# Editing a minibinder against a DUF1934 protein

The binder covers a patch of strands and adjoining loops on a DUF1934 domain-containing protein from Negativicoccus succinicivorans. Leucines, valines and a phenylalanine make much of this surface hydrophobic, with charged residues nearby. The 92-residue minibinder meets it mainly through helices 1 and 4.

Target sequence: MKAVIITVNTLQRDENGQEESIELTTKGTYEKQGDVQILCYDESSLTGLTGTRTTLKLFPHSLVLMRDGKITQQQEFLPGTSQKSLYETPFGNVTLTMYTHELTHTLTNGEGEIELRYDVALEGVHANYNELIIRSREDGTN

Starting binder: MEEEEEEEFDFRISINLLRRFLKFIIRHNRKKFEDLAKQLQEVLDSNDLFNLEYLEKLYDLIEKLMEANGGKFPKIYEALKKIVEALMEAQQ

The two are predicted to dock like this:
Amino acid sequence: MKAVIITVNTLQRDENGQEESIELTTKGTYEKQGDVQILCYDESSLTGLTGTRTTLKLFPHSLVLMRDGKITQQQEFLPGTSQKSLYETPFGNVTLTMYTHELTHTLTNGEGEIELRYDVALEGVHANYNELIIRSREDGTN
Amino acid sequence: MEEEEEEEFDFRISINLLRRFLKFIIRHNRKKFEDLAKQLQEVLDSNDLFNLEYLEKLYDLIEKLMEANGGKFPKIYEALKKIVEALMEAQQ
């Protein structure tokens, strides 16, 4: 398990073309288990998910996002497919459906980038288009 | 003197979920139910979600919009009502 600095850039676009973007830079961890690379970090008020820990499992051709804490979720992103997840909140559960347009990554030994483009549907109705860019680098402090 | 023994209510996650779900139903209903969607947007823009009168108006508008659209997205409307109820209880 290696200490890393993770930068998460999110762009969200609604049906009217209105865009919102968020950048989070935080400390996290990196590890590799077989051919699966794992990034883990805590969410913050910037993302509206304070009290939630996010784990990203990067497979060669897919990405699994897991959230645990105030929000519970497990979401697969597999290019060219729609995948459902249960978005569990203190006020009830809702179904998300993610259609993944593209997943590219250059992550090696905790350094590099993951880029994801997808659409989100909430309870079966399209909500927004998303771009997610995750950059990771070794935390060089000892 | 009686101390609170229950878990601390997390206003931040509640408000963020409220805003996310409210934006969704506003955008989905903007064309068909423009007046109700506009009123909901005005309450959301007021940035006064700790005001009981605004929370009561918000609850009423959510119910009116749910009825107008035939109960579409029942889980979203249920979550919205629960969040608003929790916020109102926290004010009392």
């Amino acid at each position: 398990m290696k200490a890393v600095i993770i930068t998460v850039n999110t762009l969200q676009r609604d049906e009217n073309g209105q865009e919102e973007s968020i950048e989070l830079t935080t400390k996290g961890t990196y590890e590799k288990q077989g051919d699966v690379q794992i990034l883990c970090y805590d969410e913050s008020s910037l993302t509206g998910l304070t009290g939630t820990r996010t784990t990203l499992k990067l497979f060669p051709h897919s990405l699994v996002l897991m959230r645990d804490g105030k929000i519970t979720q497990q979401q697969e992103f597999l290019p060219g497919t729609s995948q459902k997840s249960l978005y569990e909140t203190p006020f009830g559960n809702v179904t998300l459906t993610m259609y993944t347009h593209e997943l590219t990554h250059t992550l090696t030994n905790g350094e590099g980038e993951i880029e994801l483009r997808y659409d989100v549907a909430l309870e079966g109705v399209h909500a927004n288009y998303n771009e997610l860019i995750i950059r990771s680098r070794e935390d060089g402090t000892n | 003197m009686e101390e609170e023994e229950e878990e601390e209510f997390d206003f931040r996650i509640s408000i963020n979920l409220l805003r996310r779900f409210l934006k969704f139903i506003i955008r989905h209903n903007r064309k068909k139910f423009e007046d109700l969607a506009k009123q909901l947007q005005e309450v959301l823009d007021s940035n006064d979600l700790f005001n009981l009168e605004y929370l009561e108006k918000l609850y009423d508008l959510i119910e009116k919009l749910m009825e107008a659209n035939g109960g579409k997205f029942p889980k979203i409307y249920e979550a919205l009502k629960k969040i608003v109820e929790a916020l109102m209880e926290a004010q009392q």

All structures and binding effects here are computed and would need experiments to confirm them. Each step edits the best design so far, called the incumbent, and is compared with it.

## Step 1: F21I and R30Y

Both edits are in helix 1, where F21 rests on target V94 and L122 and R30 has no steady target contact. The predicted result against the incumbent is far worse binding. The variant finds no reliable pose, so its contacts cannot be read. Isoleucine may fill the ring's space poorly, though R30Y could also contribute.

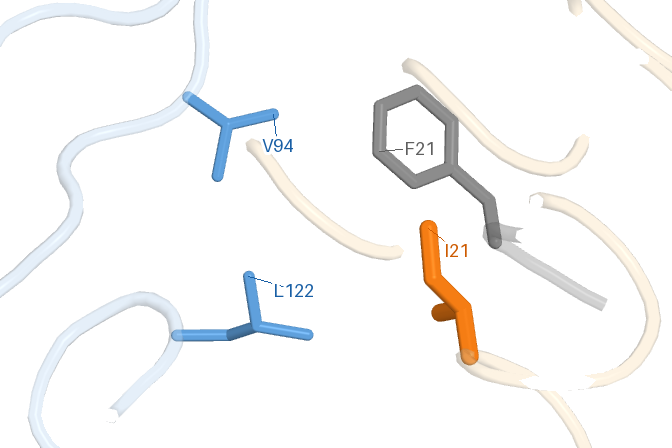
F21I beside target V94 and L122, with the old side chain gray, the new one orange and target residues blue. Throughout, dashed lines are the polar contacts of just the one model drawn; some don't hold up in repeat predictions, and the text doesn't count them.

## Step 2: K75S and I76D

In helix 4, K75 grazes target N93, V94 and E123, while I76 packs against V94, L122 and E123. The pair gives a much worse predicted binder, again without a trustworthy pose. Aspartate is the likelier culprit, since it brings negative charge to hydrophobic residues and a glutamate.

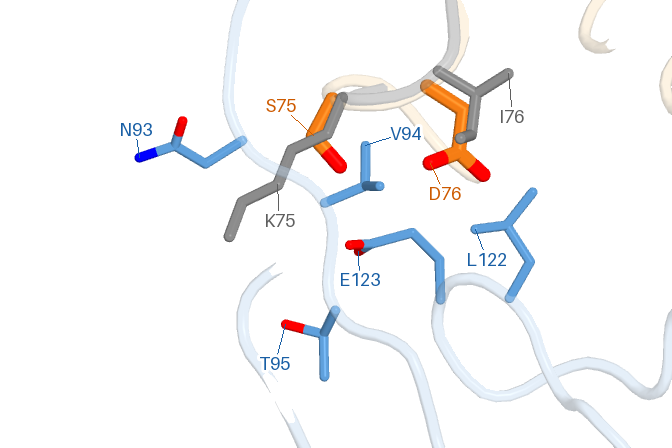
K75S and I76D, overlaid on the earlier pose, near target N93, V94, L122 and E123.

## Step 3: F24V and K75G

F24 in helix 1 lies on target L122, V125 and A127, and K75 has only its glancing contacts. Versus the incumbent, this variant is predicted to be the stronger binder, and both edits carry forward.

V24 keeps the A127 contact, and binder H28 reaches target V125. Binder I76 leaves target V94, but it and G75 now form backbone hydrogen bonds to target E123. Smaller side chains may let the helices settle closer, although neither edit can be credited alone.

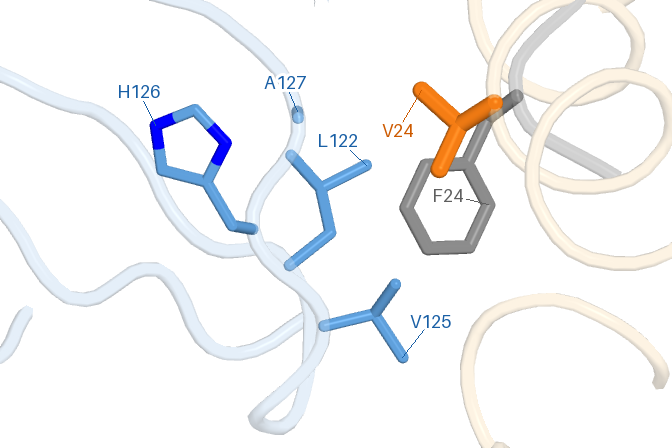
F24V beside target L122, V125, H126 and A127.

## Step 4: N16Q and F73K

N16 in helix 1 brushes target T47 and L49, and F73, in the loop before helix 4, covers target V125. In the model, this form performs far worse than the incumbent.

Q16 meets target G48, but K73 holds no steady contact. Binder V24 shifts from target A127 to L122, while I76 loses L122 and its hydrogen bond to E123. A charge beside the hydrophobic V125 plausibly unsettles this corner.

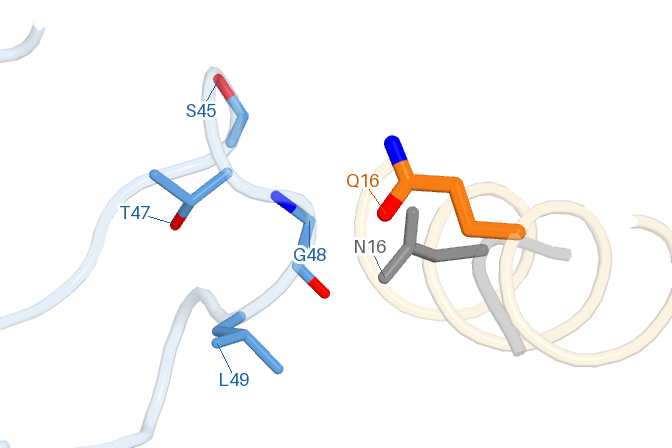
N16Q near target S45, T47, G48 and L49.

## Step 5: K82R

K82 in helix 4 leans on target F91. The arginine variant seems, by prediction, to bind about as strongly as the incumbent, which stays. R82 keeps the packing and adds a hydrogen bond to the F91 backbone, which perhaps gains little over bonding to water.

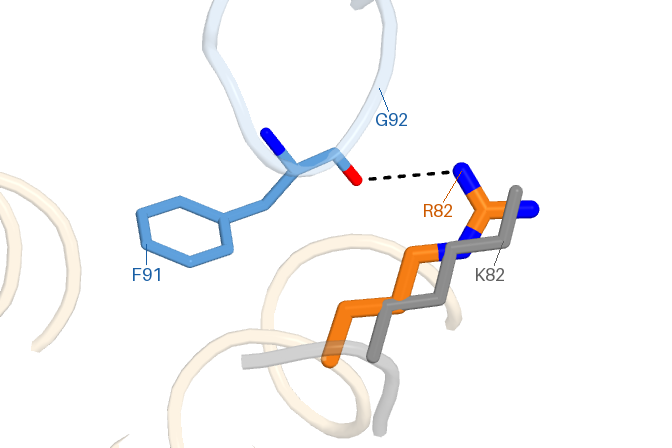
K82R beside target F91 and G92.

## Step 6: D10Y and P74K

D10, in the loop before helix 1, forms a salt bridge with target K70, and P74 in helix 4 just reaches target E123. Incorporating these edits is expected to reduce affinity sharply.

Y10 trades the salt bridge for packing on target P90, and K74 finds no steady partner. Both backbone hydrogen bonds to E123 vanish, perhaps because proline helped shape the start of the helix.

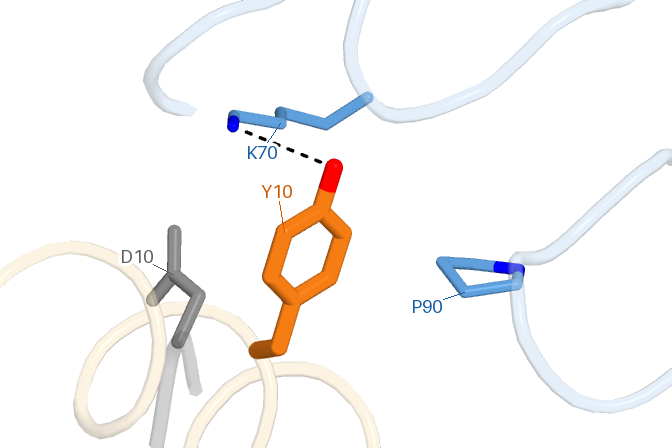
D10Y near target K70 and P90.

## Step 7: I13S and F73K

I13 in helix 1 packs against target I71, and F73 against target V125. The computed comparison with the incumbent comes out far worse.

S13 only skims target G48, K73 has no steady contact, and both backbone bonds to E123 are lost, though binder A86 gains target F91. Each edit makes a hydrophobic contact residue polar, so either could be responsible. F73K has now accompanied two large losses.

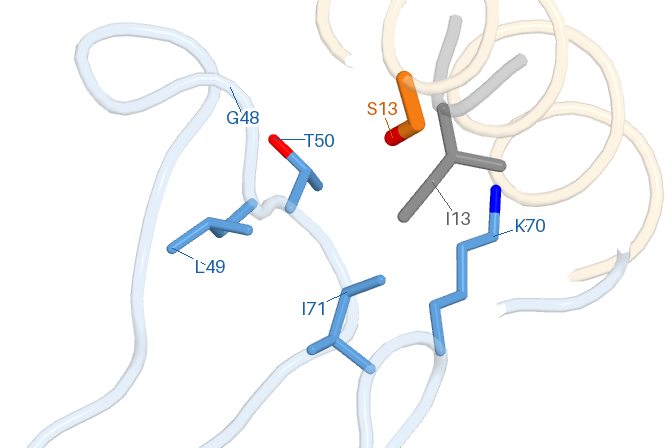
I13S near target G48, L49, K70 and I71.

## Step 8: D10G

This edit changes only the loop aspartate that pairs with target K70. It yields a worse predicted binder. G10 makes no steady contact, and a new contact between binder V24 and target L122 does not compensate. The salt bridge probably matters, though glycine may also loosen the loop.

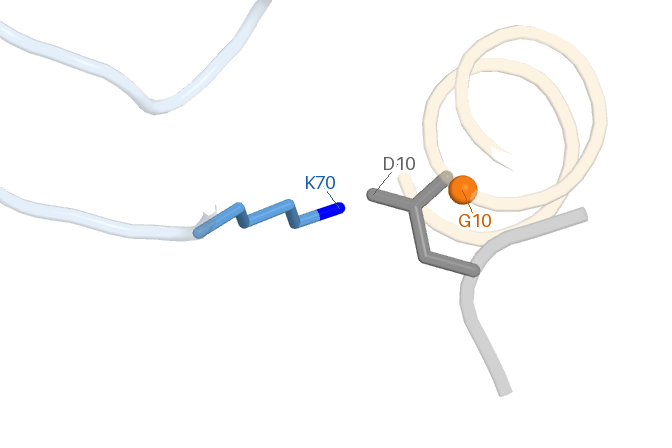
D10G beside target K70.

## Step 9: L17F and R20L

In helix 1, L17 sits among target I71, Y87, T89 and F91, and R20 hydrogen-bonds to Y87. Versus the incumbent, the variant is predicted to be the weaker binder.

F17 keeps three partners but loses F91. L20 gives up the hydrogen bond to pack on target L122, and binder K23 pairs with target D14. The ring may fit less well than leucine, or the lost bond may be the cost.

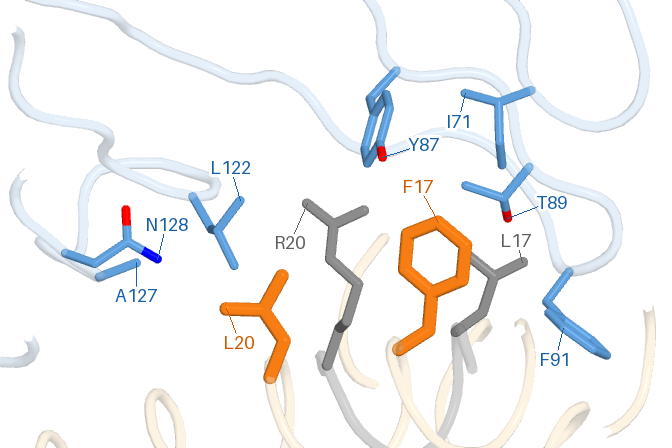
L17F and R20L among target I71, Y87, T89, F91 and L122.

## Step 10: R27K

R27 in helix 1 packs on target A127 and hydrogen-bonds to its backbone. The lysine form is computed to perform better and becomes the incumbent.

K27 lies against target E15, forms a salt bridge with it, and hydrogen-bonds to both the backbone and side chain of target H126. Binder V24 also gains target L122. The charge is unchanged, so the benefit likely comes from how the slimmer lysine fits between these polar partners.

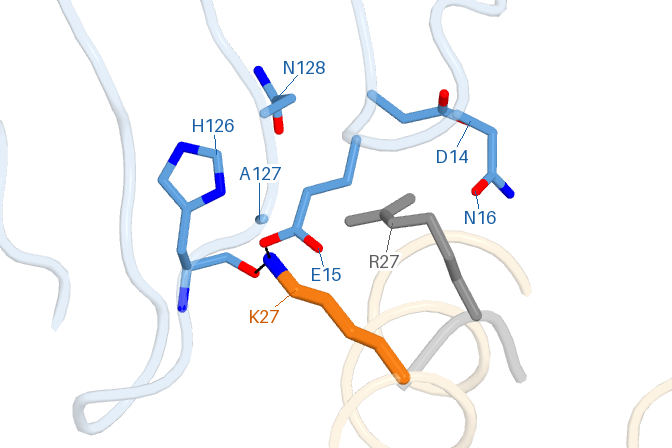
R27K near target E15, H126 and A127.

## Step 11: I13F and R20W

Along helix 1, I13 touches target I71 and R20 bonds to target Y87. The model suggests that this variant binds more strongly than the incumbent, so both edits are kept.

F13 spans target L49, K70, I71, P90 and F91. W20 packs on target Y87, L96 and L122 and hydrogen-bonds to N128, as an indole's broad face and NH group allow. Both rings appear to fill underused space, but their shares of the gain cannot be separated.

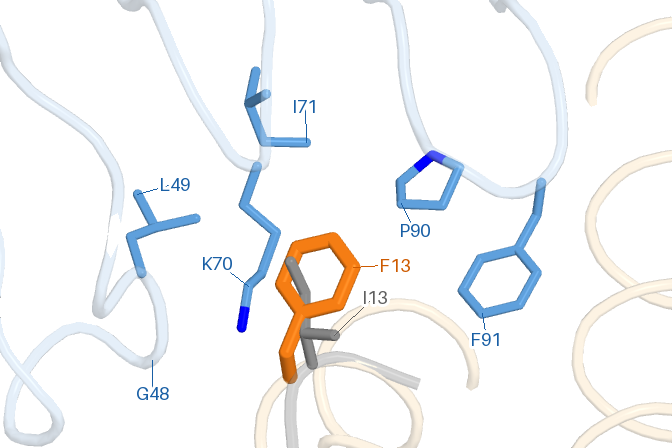
I13F among target L49, K70, I71, P90 and F91.

## Step 12: E6R and A90V

Neither E6, in the opening loop, nor A90, in helix 4, steadily touches the target. Incorporating these edits should leave predicted affinity about unchanged, and the incumbent stays. The new residues also make no steady contact, which probably explains the tie.

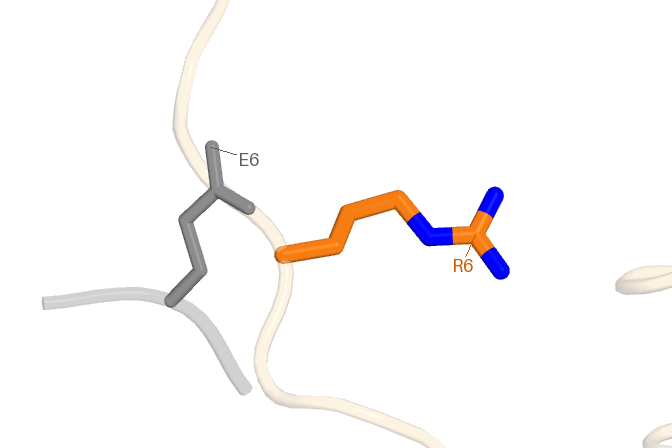
E6R, with the old binder overlaid on the new pose and no target residue close enough to draw.

## Step 13: F21Y and I76R

F21 rests on target V94 and L122. I76 packs on target L122 and E123 and bonds to E123 through its backbone. The predicted result against the incumbent is worse.

Both new residues keep those contacts, and R76 adds a salt bridge to E123. Elsewhere, binder K23 and P74 gain contacts, but F73 leaves target V125 and A79 leaves target F91. Extra polarity and bulk may disturb the hydrophobic packing more than the salt bridge repays.

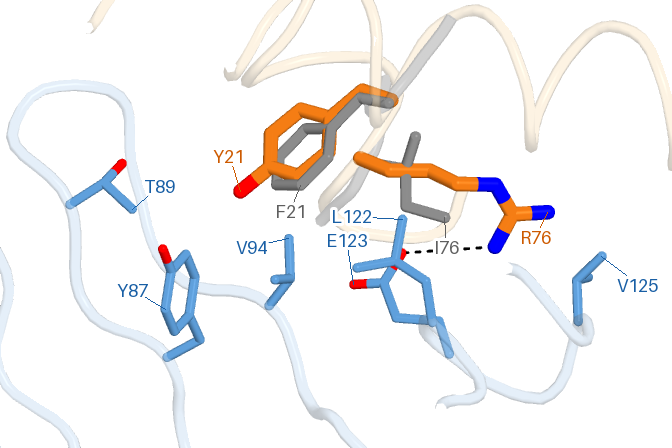
F21Y and I76R near target V94, L122, E123 and V125.

## Step 14: F11W

F11 belongs to helix 1 but has no steady target contact. The edit brings essentially no change in predicted binding and is not kept. W11 is equally uninvolved, so the larger ring presumably has no target surface to cover.

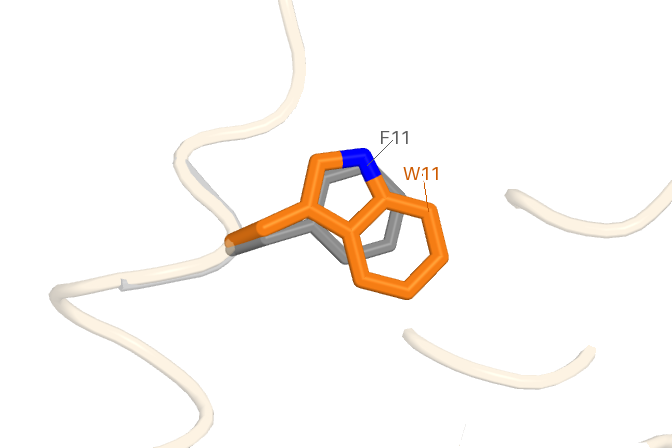
F11W, with no target residue close enough to draw.

## Step 15: H28V

H28 in helix 1 packs against target V125. Versus the incumbent, the variant is probably an equally good binder in the model, so histidine stays. V28 holds the same contact and binder K27 joins it, while binder R12 leaves target S45. Either side chain seems able to cover V125.

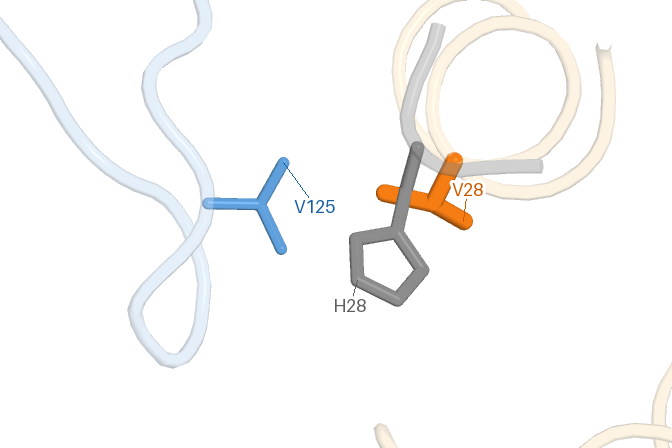
H28V beside target V125.

## Step 16: F13K

F13 in helix 1 contacts target L49, K70, I71, P90 and F91. The lysine form is predicted to perform far worse than the incumbent.

K13 only grazes K70, I71 and P90. Binder L17 gains target Y87, but R12 leaves target S45 and D10 loses its salt bridge to K70. This single edit suggests that position 13 needs hydrophobic bulk, and that positive charge sits badly beside the target's lysine.

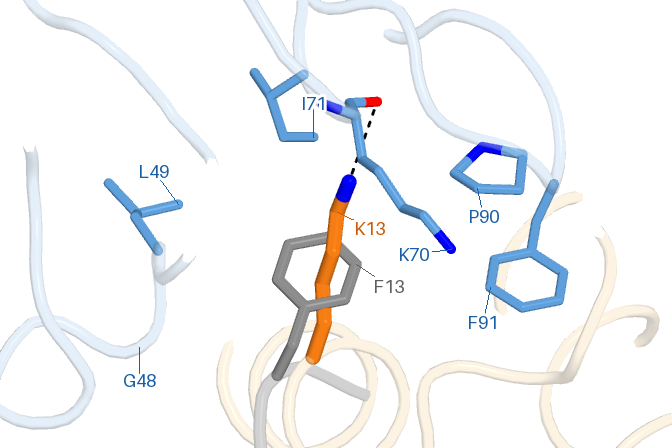
F13K among target L49, K70, I71, P90 and F91.

## Step 17: N16R

N16 in helix 1 lightly touches target G48. The variant appears in the calculation to bind about as strongly as the incumbent, which stays. R16 merely brushes target I22, T47 and G48, and binder R12 loses target S45. The extra reach apparently finds no firm partner.

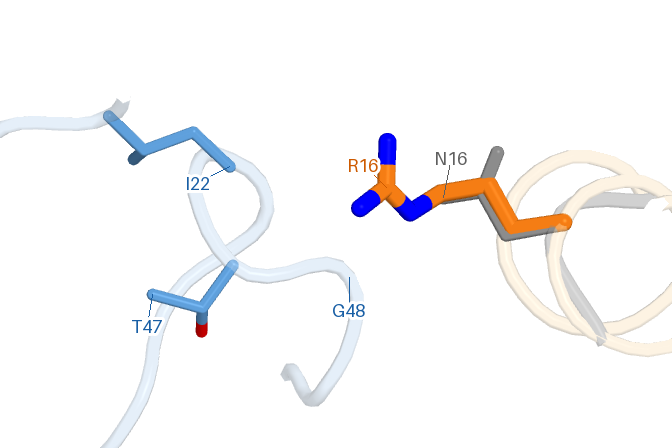
N16R near target I22, T47 and G48.

## Step 18: S14A and N16R

In helix 1, S14 packs on target F91 and N16 skims target G48. Incorporating both edits is not expected to alter affinity appreciably, and neither is kept.

A14 retains F91, which binder F9 now also reaches. R16 again makes only light contacts, and R12 again loses S45. Since N16R alone is neutral, the serine hydroxyl seems dispensable.

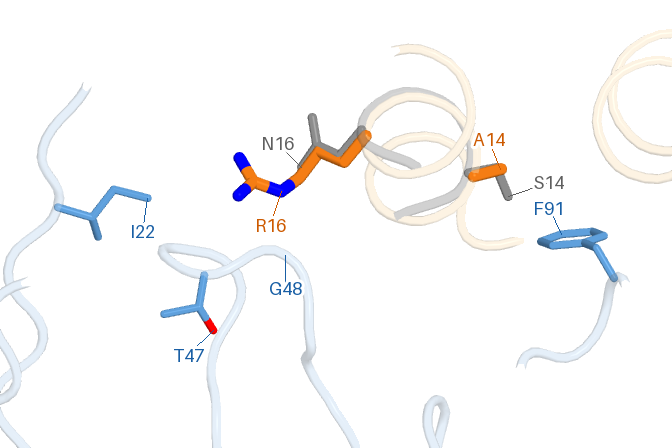
S14A and N16R near target I22, T47, G48 and F91.

## Step 19: F73A and I76V

The loop residue F73 covers target V125, while I76 in helix 4 packs on target L122 and E123. The computed comparison is about even, and the incumbent stays.

A73 only grazes L122, E123 and V125, and binder W20 loses target L96. V76 preserves its packing and the backbone bond to E123. The ring at 73 thus looks optional here, so any harm from F73K more likely reflects adding lysine than removing phenylalanine.

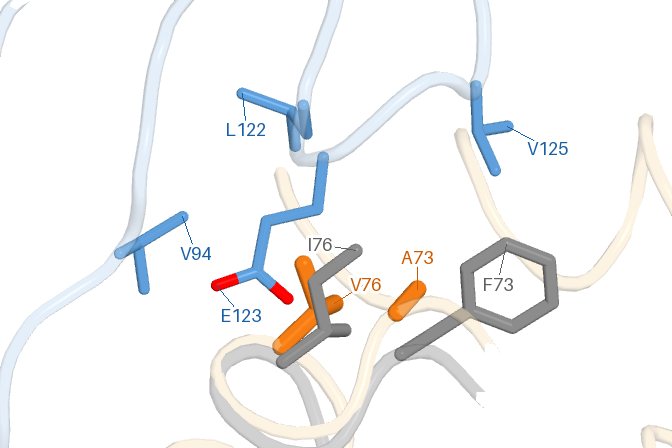
F73A and I76V near target V94, L122, E123 and V125.

## What the predictions favor

The best design comes from step 11 and carries I13F, R20W, F24V, R27K and K75G. It is predicted to bind far better than the start, with a confidently modelled interface.

Final binder: MEEEEEEEFDFRFSINLLRWFLKVIIKHNRKKFEDLAKQLQEVLDSNDLFNLEYLEKLYDLIEKLMEANGGKFPGIYEALKKIVEALMEAQQ

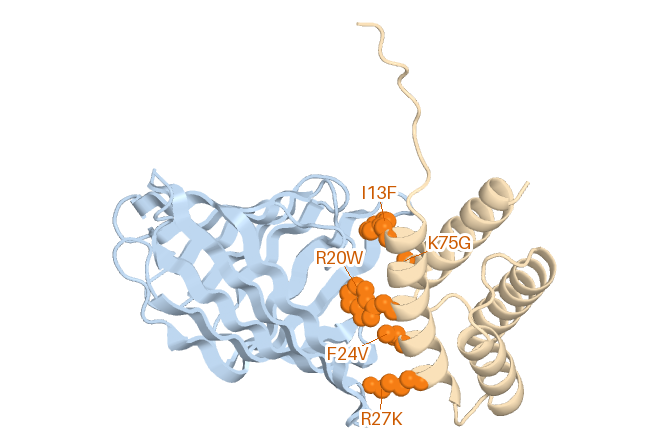
The final complex, with the target pale blue, the binder pale orange and side chains that differ from the start as orange spheres.

The predictions favor a hydrophobic face on helix 1. F13 fills the site around target L49, I71, P90 and F91, L17 lies on T89 and F91, W20 covers Y87, L96 and L122, and F21 meets V94 and L122. The smaller V24 completes this face. On helix 4, G75 and a branched hydrophobic residue at 76 suit backbone bonding to target E123, while A79, K82 and I83 pack on target F91. Several of these preferences rest on paired edits.

At the edges, the favored residues are aspartate at 10 for target K70 and lysine at 27 for target E15 and H126. Binder positions 6, 11, 14, 16, 28, 82 and 90 show some tolerance, without a predicted gain.

The clearest thing to avoid is lysine at 13. With less certainty, the predictions also disfavor serine there, charges at 73 or 76, replacing F21, and changes that break the backbone bonds to target E123. An added salt bridge or hydrogen bond is not enough by itself, and seems most useful when the hydrophobic packing stays intact.